# Substitutions in a minibinder against a bacterial thioesterase

Target, a bacterial thioesterase: MSAPRHTDDASRTPQPAQPRQAGQAGQAGQLPVLNYLKRQLDGTLRGDETIHMRYPTAISQFLGFHIMEVGEALAVVELCTHTDIHGNQQGTVHGGLLCELADAAIGTAHSTLMADGETFTTIDLKATFLRPVWEARLLAHAWATHRGRTVSHYQCDIKREDGKVVARVDSAVMTLRGDSARGR

Starting binder: GKILSQTMDRVGVEVIVEAAGRHYQINIVFEKEGNQRRVQVFVFRYDPDIDDDDDTPIYETKAFYVKGTLDEVAEKGLEAAEVALDKAIAIEAQ

The predicted pose of the binder on its target:
């Protein structure tokens, strides 16, 4: 055996690992995040099924971000841009908005890996802006490029409906547990 | 044509080809809708010496729907891309 340390990339990204009690009788329908989001997207979510996190987040709801797809450490998030709402002085969409879209997609992707009592915070985010945007339907595709126990790395490509990439984003995210997660 | 690059992710396939003495970028775009994916193909002129050219496609297909794994959807998209490329070449020959 030459690979003793395979626990962290344990292909066990898991199904949302779940204390059974957290999602069942002791907690009125509380679900792991990935299960909740998939059922929400499939239209099979029951009215008594909940999660302990807020979806959509307040900023996502305010900005009009819509989750289109989720999977293990993966998300696709939509934004339809309008220059009279999202534009800068030159009439193109602010790069900061594209950064927020990517951060929302990355956060959604990472949340699918979080167990009860875990939370996370963004360590960094680097964006490369490749094309200006005016009026467009944008899809932000985020996925993990490295899944660590504490630090995970993500990429997010923001594409127009015709597949042209308008921005590429890289980010590192830290999972917080125990005392570090308290109060978060 | 001769494929110069092909990359795939969950939202599509990008193909760069050389055909009829020119370069083309073909974007095969996927969107999940229930248990199937909506697919549409866009063909652009591609110039490897210019970093960002303007972005009106020469040709685009109507959207169509494919049920299956992502790889099976990509295979159907690539079939449509061959036809779309031929149409784009014909448009440019006019």
């Amino acid at each position: 055996m030459s690979a003793p340390r395979h626990t962290d990339d344990a292909s066990r990204t898991p199904q949302p690992a779940q204390p059974r009690q957290a999602g069942q009788a002791g907690q009125a329908g509380q679900l792991p995040v990935l299960n909740y989001l998939k059922r929400q997207l499939d239209g099979t979510l029951r009215g008594d099924e909940t999660i302990h996190m807020r979806y959509p987040t307040a900023i996502s709801q305010f900005l009009g971000f819509h989750i289109m797809e989720v999977g293990e450490a993966l998300a696709v998030v939509e934004l339809c841009t309008h220059t009279d709402i999202h534009g800068n002085q030159q009439g193109t969409v602010h790069g900061g908005l594209l950064c927020e879209l990517a951060d929302a997609a990355i956060g959604t992707a990472h949340s699918t890996l979080m167990a009860d009592g875990e939370t996370f915070t963004t360590i960094d985010l680097k964006a490369t802006f490749l094309r200006p945007v005016w009026e467009a339907r944008l899809l932000a595709h985020a996925w993990a490029t490295h899944r660590g126990r504490t630090v995970s790395h993500y990429q997010c490509d923001i594409k127009r409906e015709d597949g042209k990439v308008v921005a590429r984003v890289d980010s590192a995210v830290m999972t917080l547990r125990g005392d570090s997660a308290r109060g978060r | 044509g001769k494929i110069l690059s092909q990359t795939m992710d969950r939202v599509g396939v990008e193909v760069i080809v050389e055909a009829a003495g020119r370069h083309y970028q073909i974007n095969i775009v996927f969107e999940k809708e229930g248990n199937q994916r909506r697919v549409q193909v866009f063909v652009f002129r591609y110039d490897p010496d210019i970093d960002d050219d303007d972005d009106t496609p020469i040709y685009e297909t109507k959207a169509f729907y494919v049920k299956g794994t992502l790889d099976e959807v990509a295979e159907k998209g690539l079939e449509a891309a061959e036809v779309a490329l031929d149409k784009a070449i014909a448009i440019e020959a006019q």

Every structure and binding effect described here is computed, not measured.

## p.Arg10Ile

Against the target, the p.Arg10Ile variant is predicted to perform far worse than the parent sequence, here the starting binder. From a binder loop, Arg10 forms a salt bridge with target Glu69 and lies against Leu74 and His141. Isoleucine is shorter, branched and uncharged, but the variant cannot be placed reliably on the target, so which difference matters is unclear. Arg10 stays.

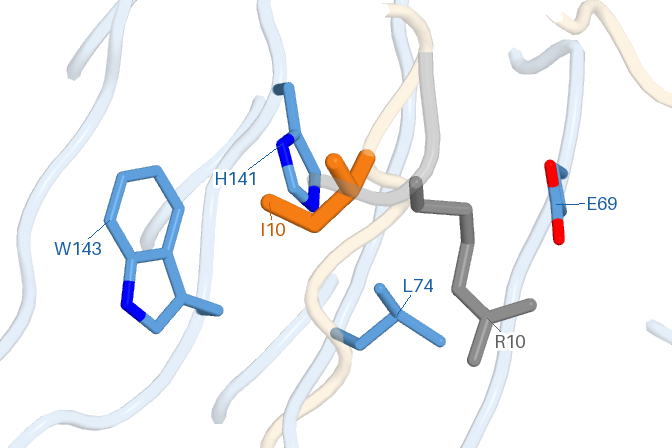
p.Arg10Ile overlaid on the parent pose, with the old side chain gray, the new one orange, and target Glu69, Leu74, His141 and Trp143 blue. In every panel, a dashed line is a polar contact in that particular model; a bond that most other predictions lack is treated as absent in the text.

## p.Phe44Tyr

In the p.Phe44Tyr variant, predicted binding is far weaker than in the parent sequence. Phe44, on binder strand 4, rests against target Asp162 and Lys164. Tyrosine adds only a hydroxyl, yet no dependable complex emerges. A polar group at the ring's tip may be hard to accommodate, and phenylalanine is kept.

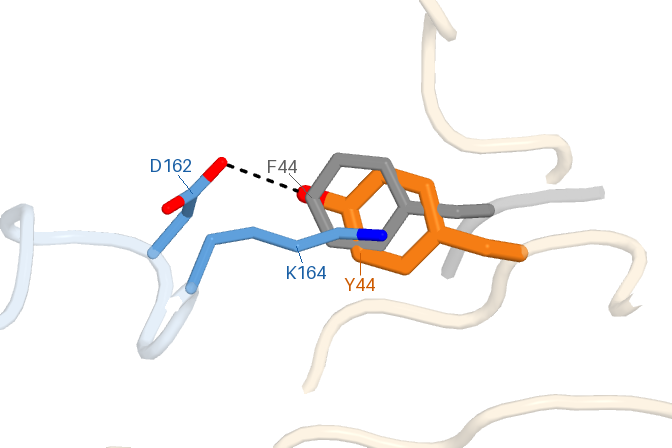
p.Phe44Tyr beside target Asp162 and Lys164.

## p.Arg10Gln

The model says p.Arg10Gln greatly weakens the interface. Glutamine keeps this binder loop position polar but cannot reproduce arginine's salt bridge with target Glu69. The variant's placement is uncertain, so that loss is only a possible contributor. The parent sequence stands.

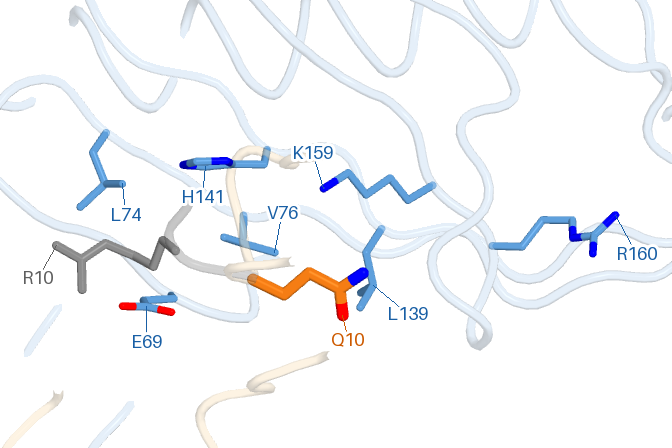
p.Arg10Gln overlaid on the parent pose, near target Glu69, Leu74 and His141.

## p.Asp9Asn, p.Arg37Glu and p.Asp55Ser

The variant combining p.Asp9Asn, p.Arg37Glu and p.Asp55Ser is predicted to perform worse than the parent sequence. On binder strand 1, Asn9 still touches target His141 and removes a like-charge pairing with Asp157, but gives up the salt bridge to Lys159. On strand 4, Glu37 loses arginine's bridge to target Glu69, while Ser55, in a loop, loses aspartate's bridges to target Arg131 and Arg160. Lost charge pairing probably explains the decline, though no substitution can be singled out. None is kept.

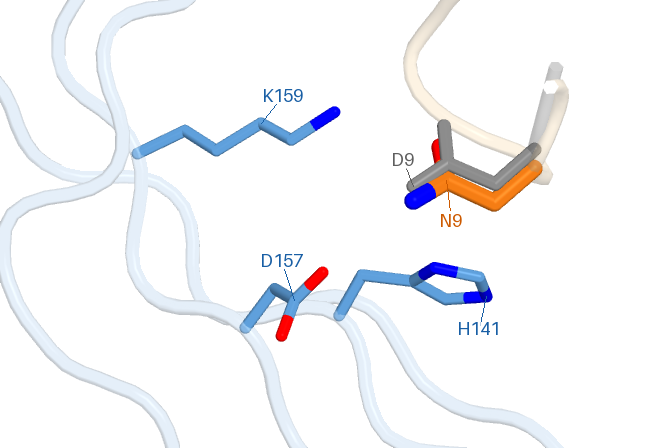
p.Asp9Asn with target His141, Asp157 and Lys159.

## p.Lys32Arg, p.Phe42Met and p.Asp52Gly

With p.Lys32Arg, p.Phe42Met and p.Asp52Gly, computed binding is much weaker. In the parent sequence, Lys32 on strand 3 contacts target Glu69, Phe42 on strand 4 covers target Glu161 and Asp162, and Asp52 on strand 5 grazes target Arg131. The substitutions enlarge a cation, remove a ring and introduce a flexible glycine. Without a reliable complex their effects remain unclear, and all are dropped.

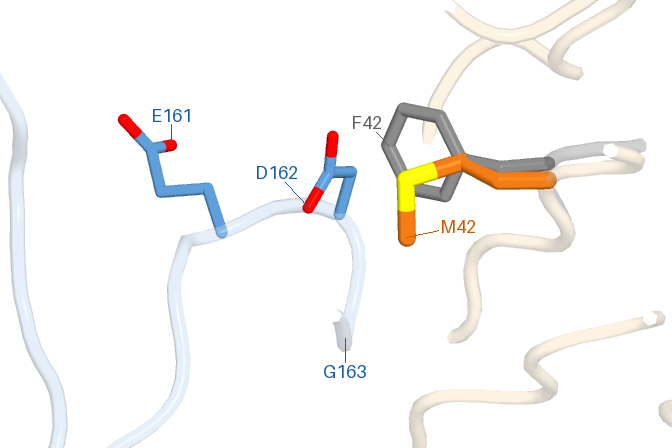
p.Phe42Met overlaid on the parent pose, beside target Glu161, Asp162 and Gly163.

## p.Asn27Gln, p.Asp53Lys and p.Asp55Leu

The model says p.Asn27Gln, p.Asp53Lys and p.Asp55Leu together severely weaken the interface. Asn27, on binder strand 3, hydrogen-bonds to the backbone of target Asp162, a spacing that the longer glutamine may upset. Binder Lys53 brings positive charge near target Lys164, and binder Leu55 cannot form salt bridges with target Arg131 and Arg160. Any of these could contribute, but the bound arrangement is unresolved. The parent sequence is retained.

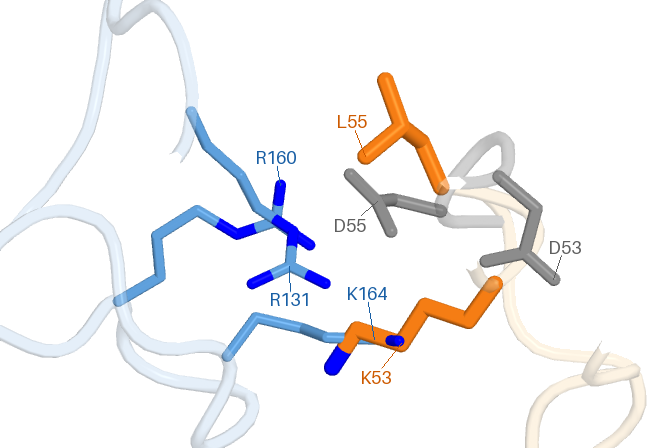
p.Asp55Leu and p.Asp53Lys overlaid on the parent pose, with target Arg131, Arg160 and Lys164.

## p.Arg10Lys

Against the target, the p.Arg10Lys variant is expected to perform on par with the parent sequence. Lysine contacts target Leu74 but no longer Glu69 or His141, and binder Val11 loses touch with target Val76. The salt bridge from this position therefore appears dispensable. A long, flexible cation may suit the loop in ways the contacts do not reveal. With no gain, Arg10 remains.

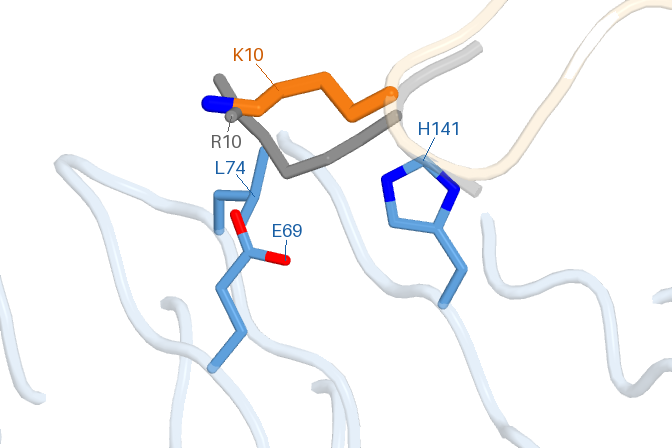
p.Arg10Lys with target Glu69, Leu74 and His141.

## p.Asp52His

In the p.Asp52His variant, predicted binding is far weaker than in the parent sequence. Binder Asp52 only brushes target Arg131, yet histidine leaves the binder without a trustworthy placement. So slight a contact does not explain the result, although negative charge near that arginine may help. Aspartate is kept.

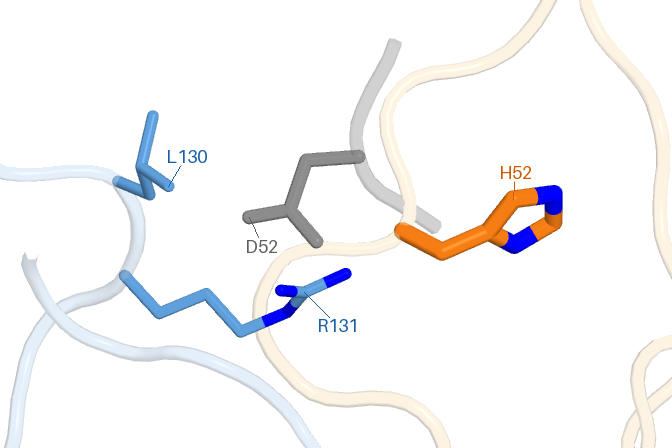
p.Asp52His overlaid on the parent pose, near target Leu130 and Arg131.

## p.Asn27Asp

The model says p.Asn27Asp sharply weakens the interface. Binder Asn27 touches target Gly163 and hydrogen-bonds to the Asp162 backbone. Aspartate is similar in size, but lacks the amide's donor and brings negative charge toward target Glu161 and Asp162. Either could explain why no convincing complex forms. Asn27 stays.

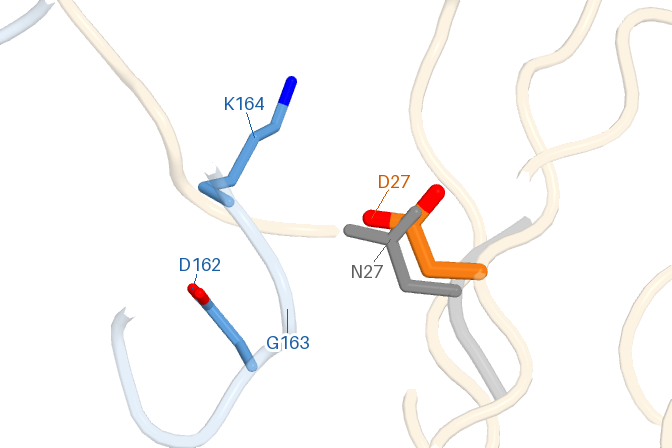
p.Asn27Asp overlaid on the parent pose, beside target Asp162, Gly163 and Lys164.

## p.Val11Leu

The p.Val11Leu variant is predicted to perform better than the parent sequence. From their binder loop, valine and leucine contact the same target residues: Val76, His141 and Lys159. Leucine reaches farther and plausibly fits more snugly against the valine, the histidine ring and the lysine's hydrocarbon stem. This variant becomes the parent sequence.

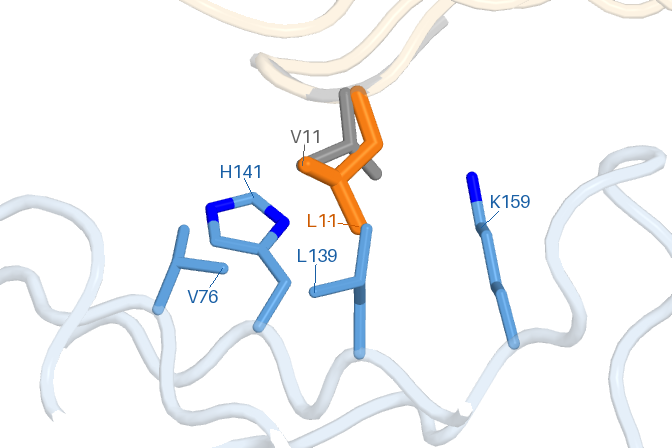
p.Val11Leu among target Val76, Leu139, His141 and Lys159.

## p.Arg10Pro, p.Gly21Asp and p.Phe44Trp

With p.Arg10Pro, p.Gly21Asp and p.Phe44Trp, modelled binding is about as strong as in the parent sequence. Binder Pro10 retains only the contact with target His141, and binder loop position 21 has no lasting contact before or after. Trp44 meets target Asp162 and Lys164 as phenylalanine does. Position 10 can thus do without a charge in this setting, though gains and losses may cancel. The set is not carried forward.

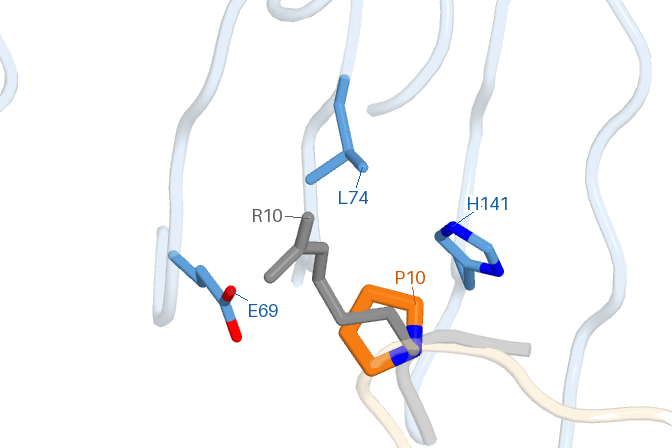
p.Arg10Pro with target Glu69, Leu74 and His141.

## p.Phe30Met

The model says p.Phe30Met strengthens the interface. Neither residue at this strand 3 position makes sustained contact with the target, but neighbouring binder Glu31 gains a contact with target Leu139. Adjacent side chains in a strand point opposite ways, so flexible methionine may act indirectly, letting the binder's sheet settle differently. Met30 joins Leu11 in the parent sequence.

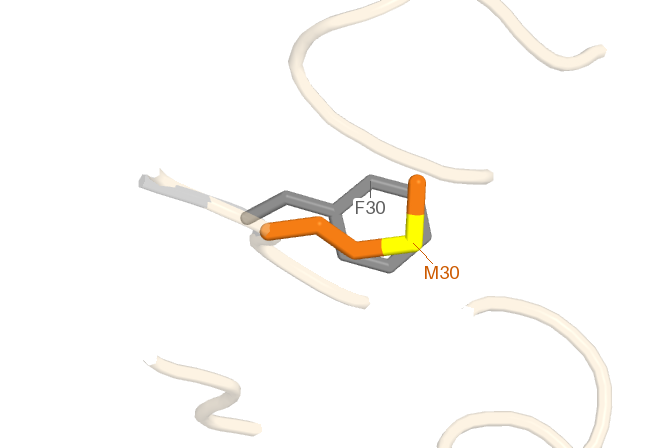
p.Phe30Met, with the old binder overlaid on the new pose and no target residue close enough to draw.

## p.Asp53Gln

Against the target, the p.Asp53Gln variant is predicted to perform about as well as the parent sequence. Asp53, on binder strand 5, now forms salt bridges with target Arg131 and Lys164, whereas glutamine only skims Lys164. Binder Asp52 also loses its bridge to target Arg131, and binder Arg10 its contact with target His141. The contacts do not explain why these losses cost so little. Glutamine is not adopted.

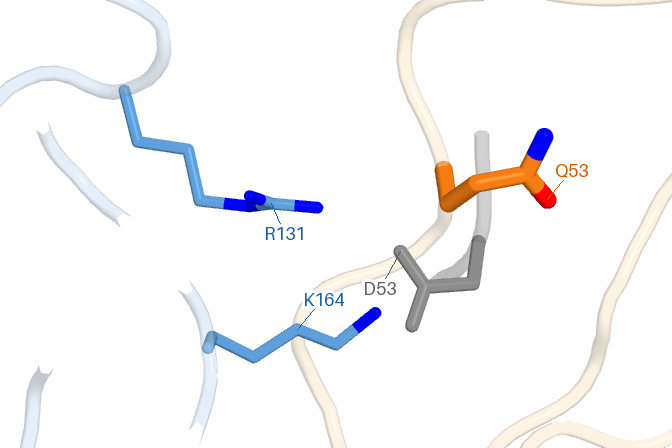
p.Asp53Gln with target Arg131 and Lys164.

## p.Arg37Tyr

In the p.Arg37Tyr variant, computed binding is far weaker than in the parent sequence. Binder Arg37 pairs with target Glu69, a salt bridge that neutral tyrosine cannot make, and the variant finds no dependable position on the target. Together with the earlier variant containing Glu37, this suggests that positive charge matters here. Arg37 is retained.

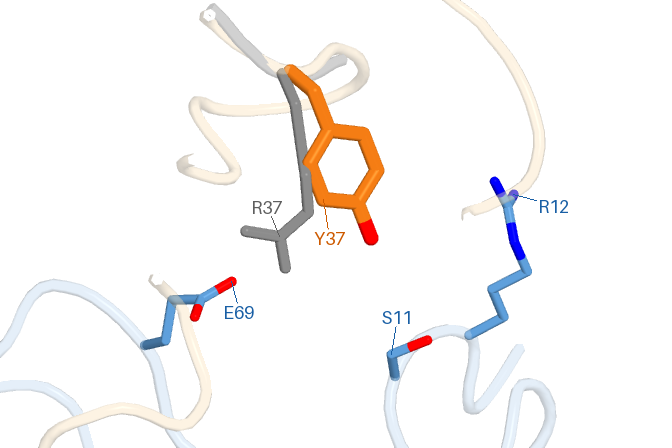
p.Arg37Tyr overlaid on the parent pose, with target Ser11, Arg12 and Glu69.

## p.Leu11Val, p.Val29Arg and p.Phe44Glu

The model says p.Leu11Val, p.Val29Arg and p.Phe44Glu together greatly weaken the interface. Binder Val11 undoes an earlier gain. On strand 3, bulky Arg29 replaces a compact valine against target Asp162, and Glu44 puts an acid where a ring meets that same aspartate. Crowding and repulsion are plausible, but the complex is too uncertain to show either. All are discarded.

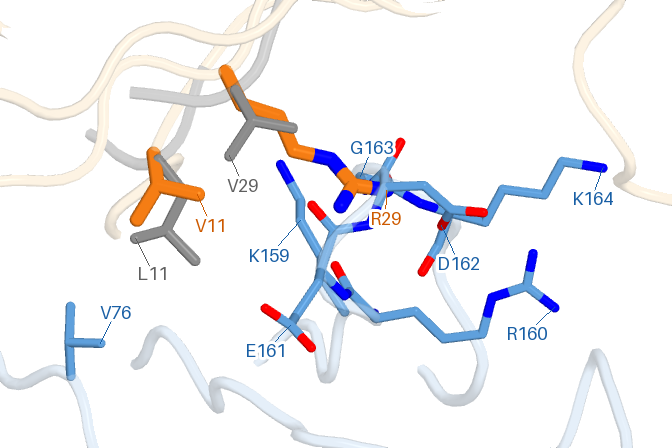
p.Leu11Val and p.Val29Arg overlaid on the parent pose, with target Val76 and Lys159 through Lys164.

## p.Glu31Ile, p.Asp53Ser and p.Pro57Ala

The variant carrying p.Glu31Ile, p.Asp53Ser and p.Pro57Ala is predicted to perform better than the parent sequence. On binder strand 3, Ile31 trades a salt bridge with target Arg137 for nonpolar contact with it, and still touches Leu139. Binder Ser53 exchanges its salt bridges for hydrogen bonds to target Lys164, including through backbone. Loop position 57 stays out of regular contact, while binder Val29 regains contact with target Glu161. A closer fit may outweigh the lost charge pairs, but the credit belongs to the set, which is kept whole.

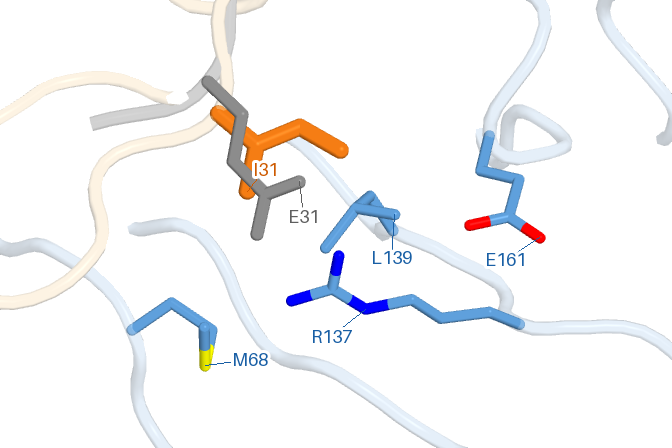
p.Glu31Ile with target Met68, Arg137, Leu139 and Glu161.

## The resulting binder

The best design carries p.Val11Leu, p.Phe30Met, p.Glu31Ile, p.Asp53Ser and p.Pro57Ala. It is predicted to bind far better than the starting binder, and its interface is modelled with confidence. Target Arg137 now forms a salt bridge with binder Glu33.

Final binder: GKILSQTMDRLGVEVIVEAAGRHYQINIVMIKEGNQRRVQVFVFRYDPDIDDSDDTAIYETKAFYVKGTLDEVAEKGLEAAEVALDKAIAIEAQ

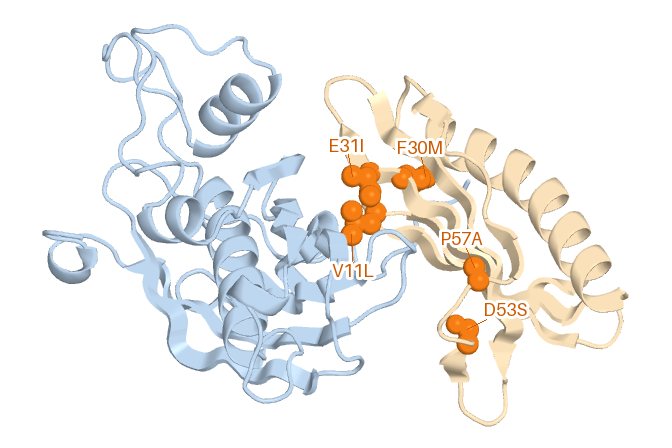
The final complex, with the target pale blue, the binder pale orange and side chains that differ from the start as orange spheres.

## What this target wants from a binder

The predictions favor nonpolar side chains against the target's strands: binder Leu11 against Val76, Leu139 and His141, and binder Ile31, tested only in combination, against Arg137 and Leu139. Binder Met30 seems to help indirectly. Along the target's Glu161 to Lys164 loop, they favor a binder with a neutral amide in Asn27, a compact Val29, aromatic rings at 42 and 44, and a polar residue such as serine at 53.

Around these contacts, they favor complementary charges: binder Arg37 with target Glu69, Asp9 with target Lys159, Asp52 with target Arg131 and Lys164, and Asp55 with target Arg131 and Arg160. Evidence for binder positions 9, 29, 42 and 55 comes only from combined substitutions. Binder position 10 accepts arginine or lysine, and proline in one combination.

The binder residues most clearly disfavored are Ile10, Gln10, Asp27, Tyr37, Tyr44 and His52, each enough alone to cause a large predicted loss.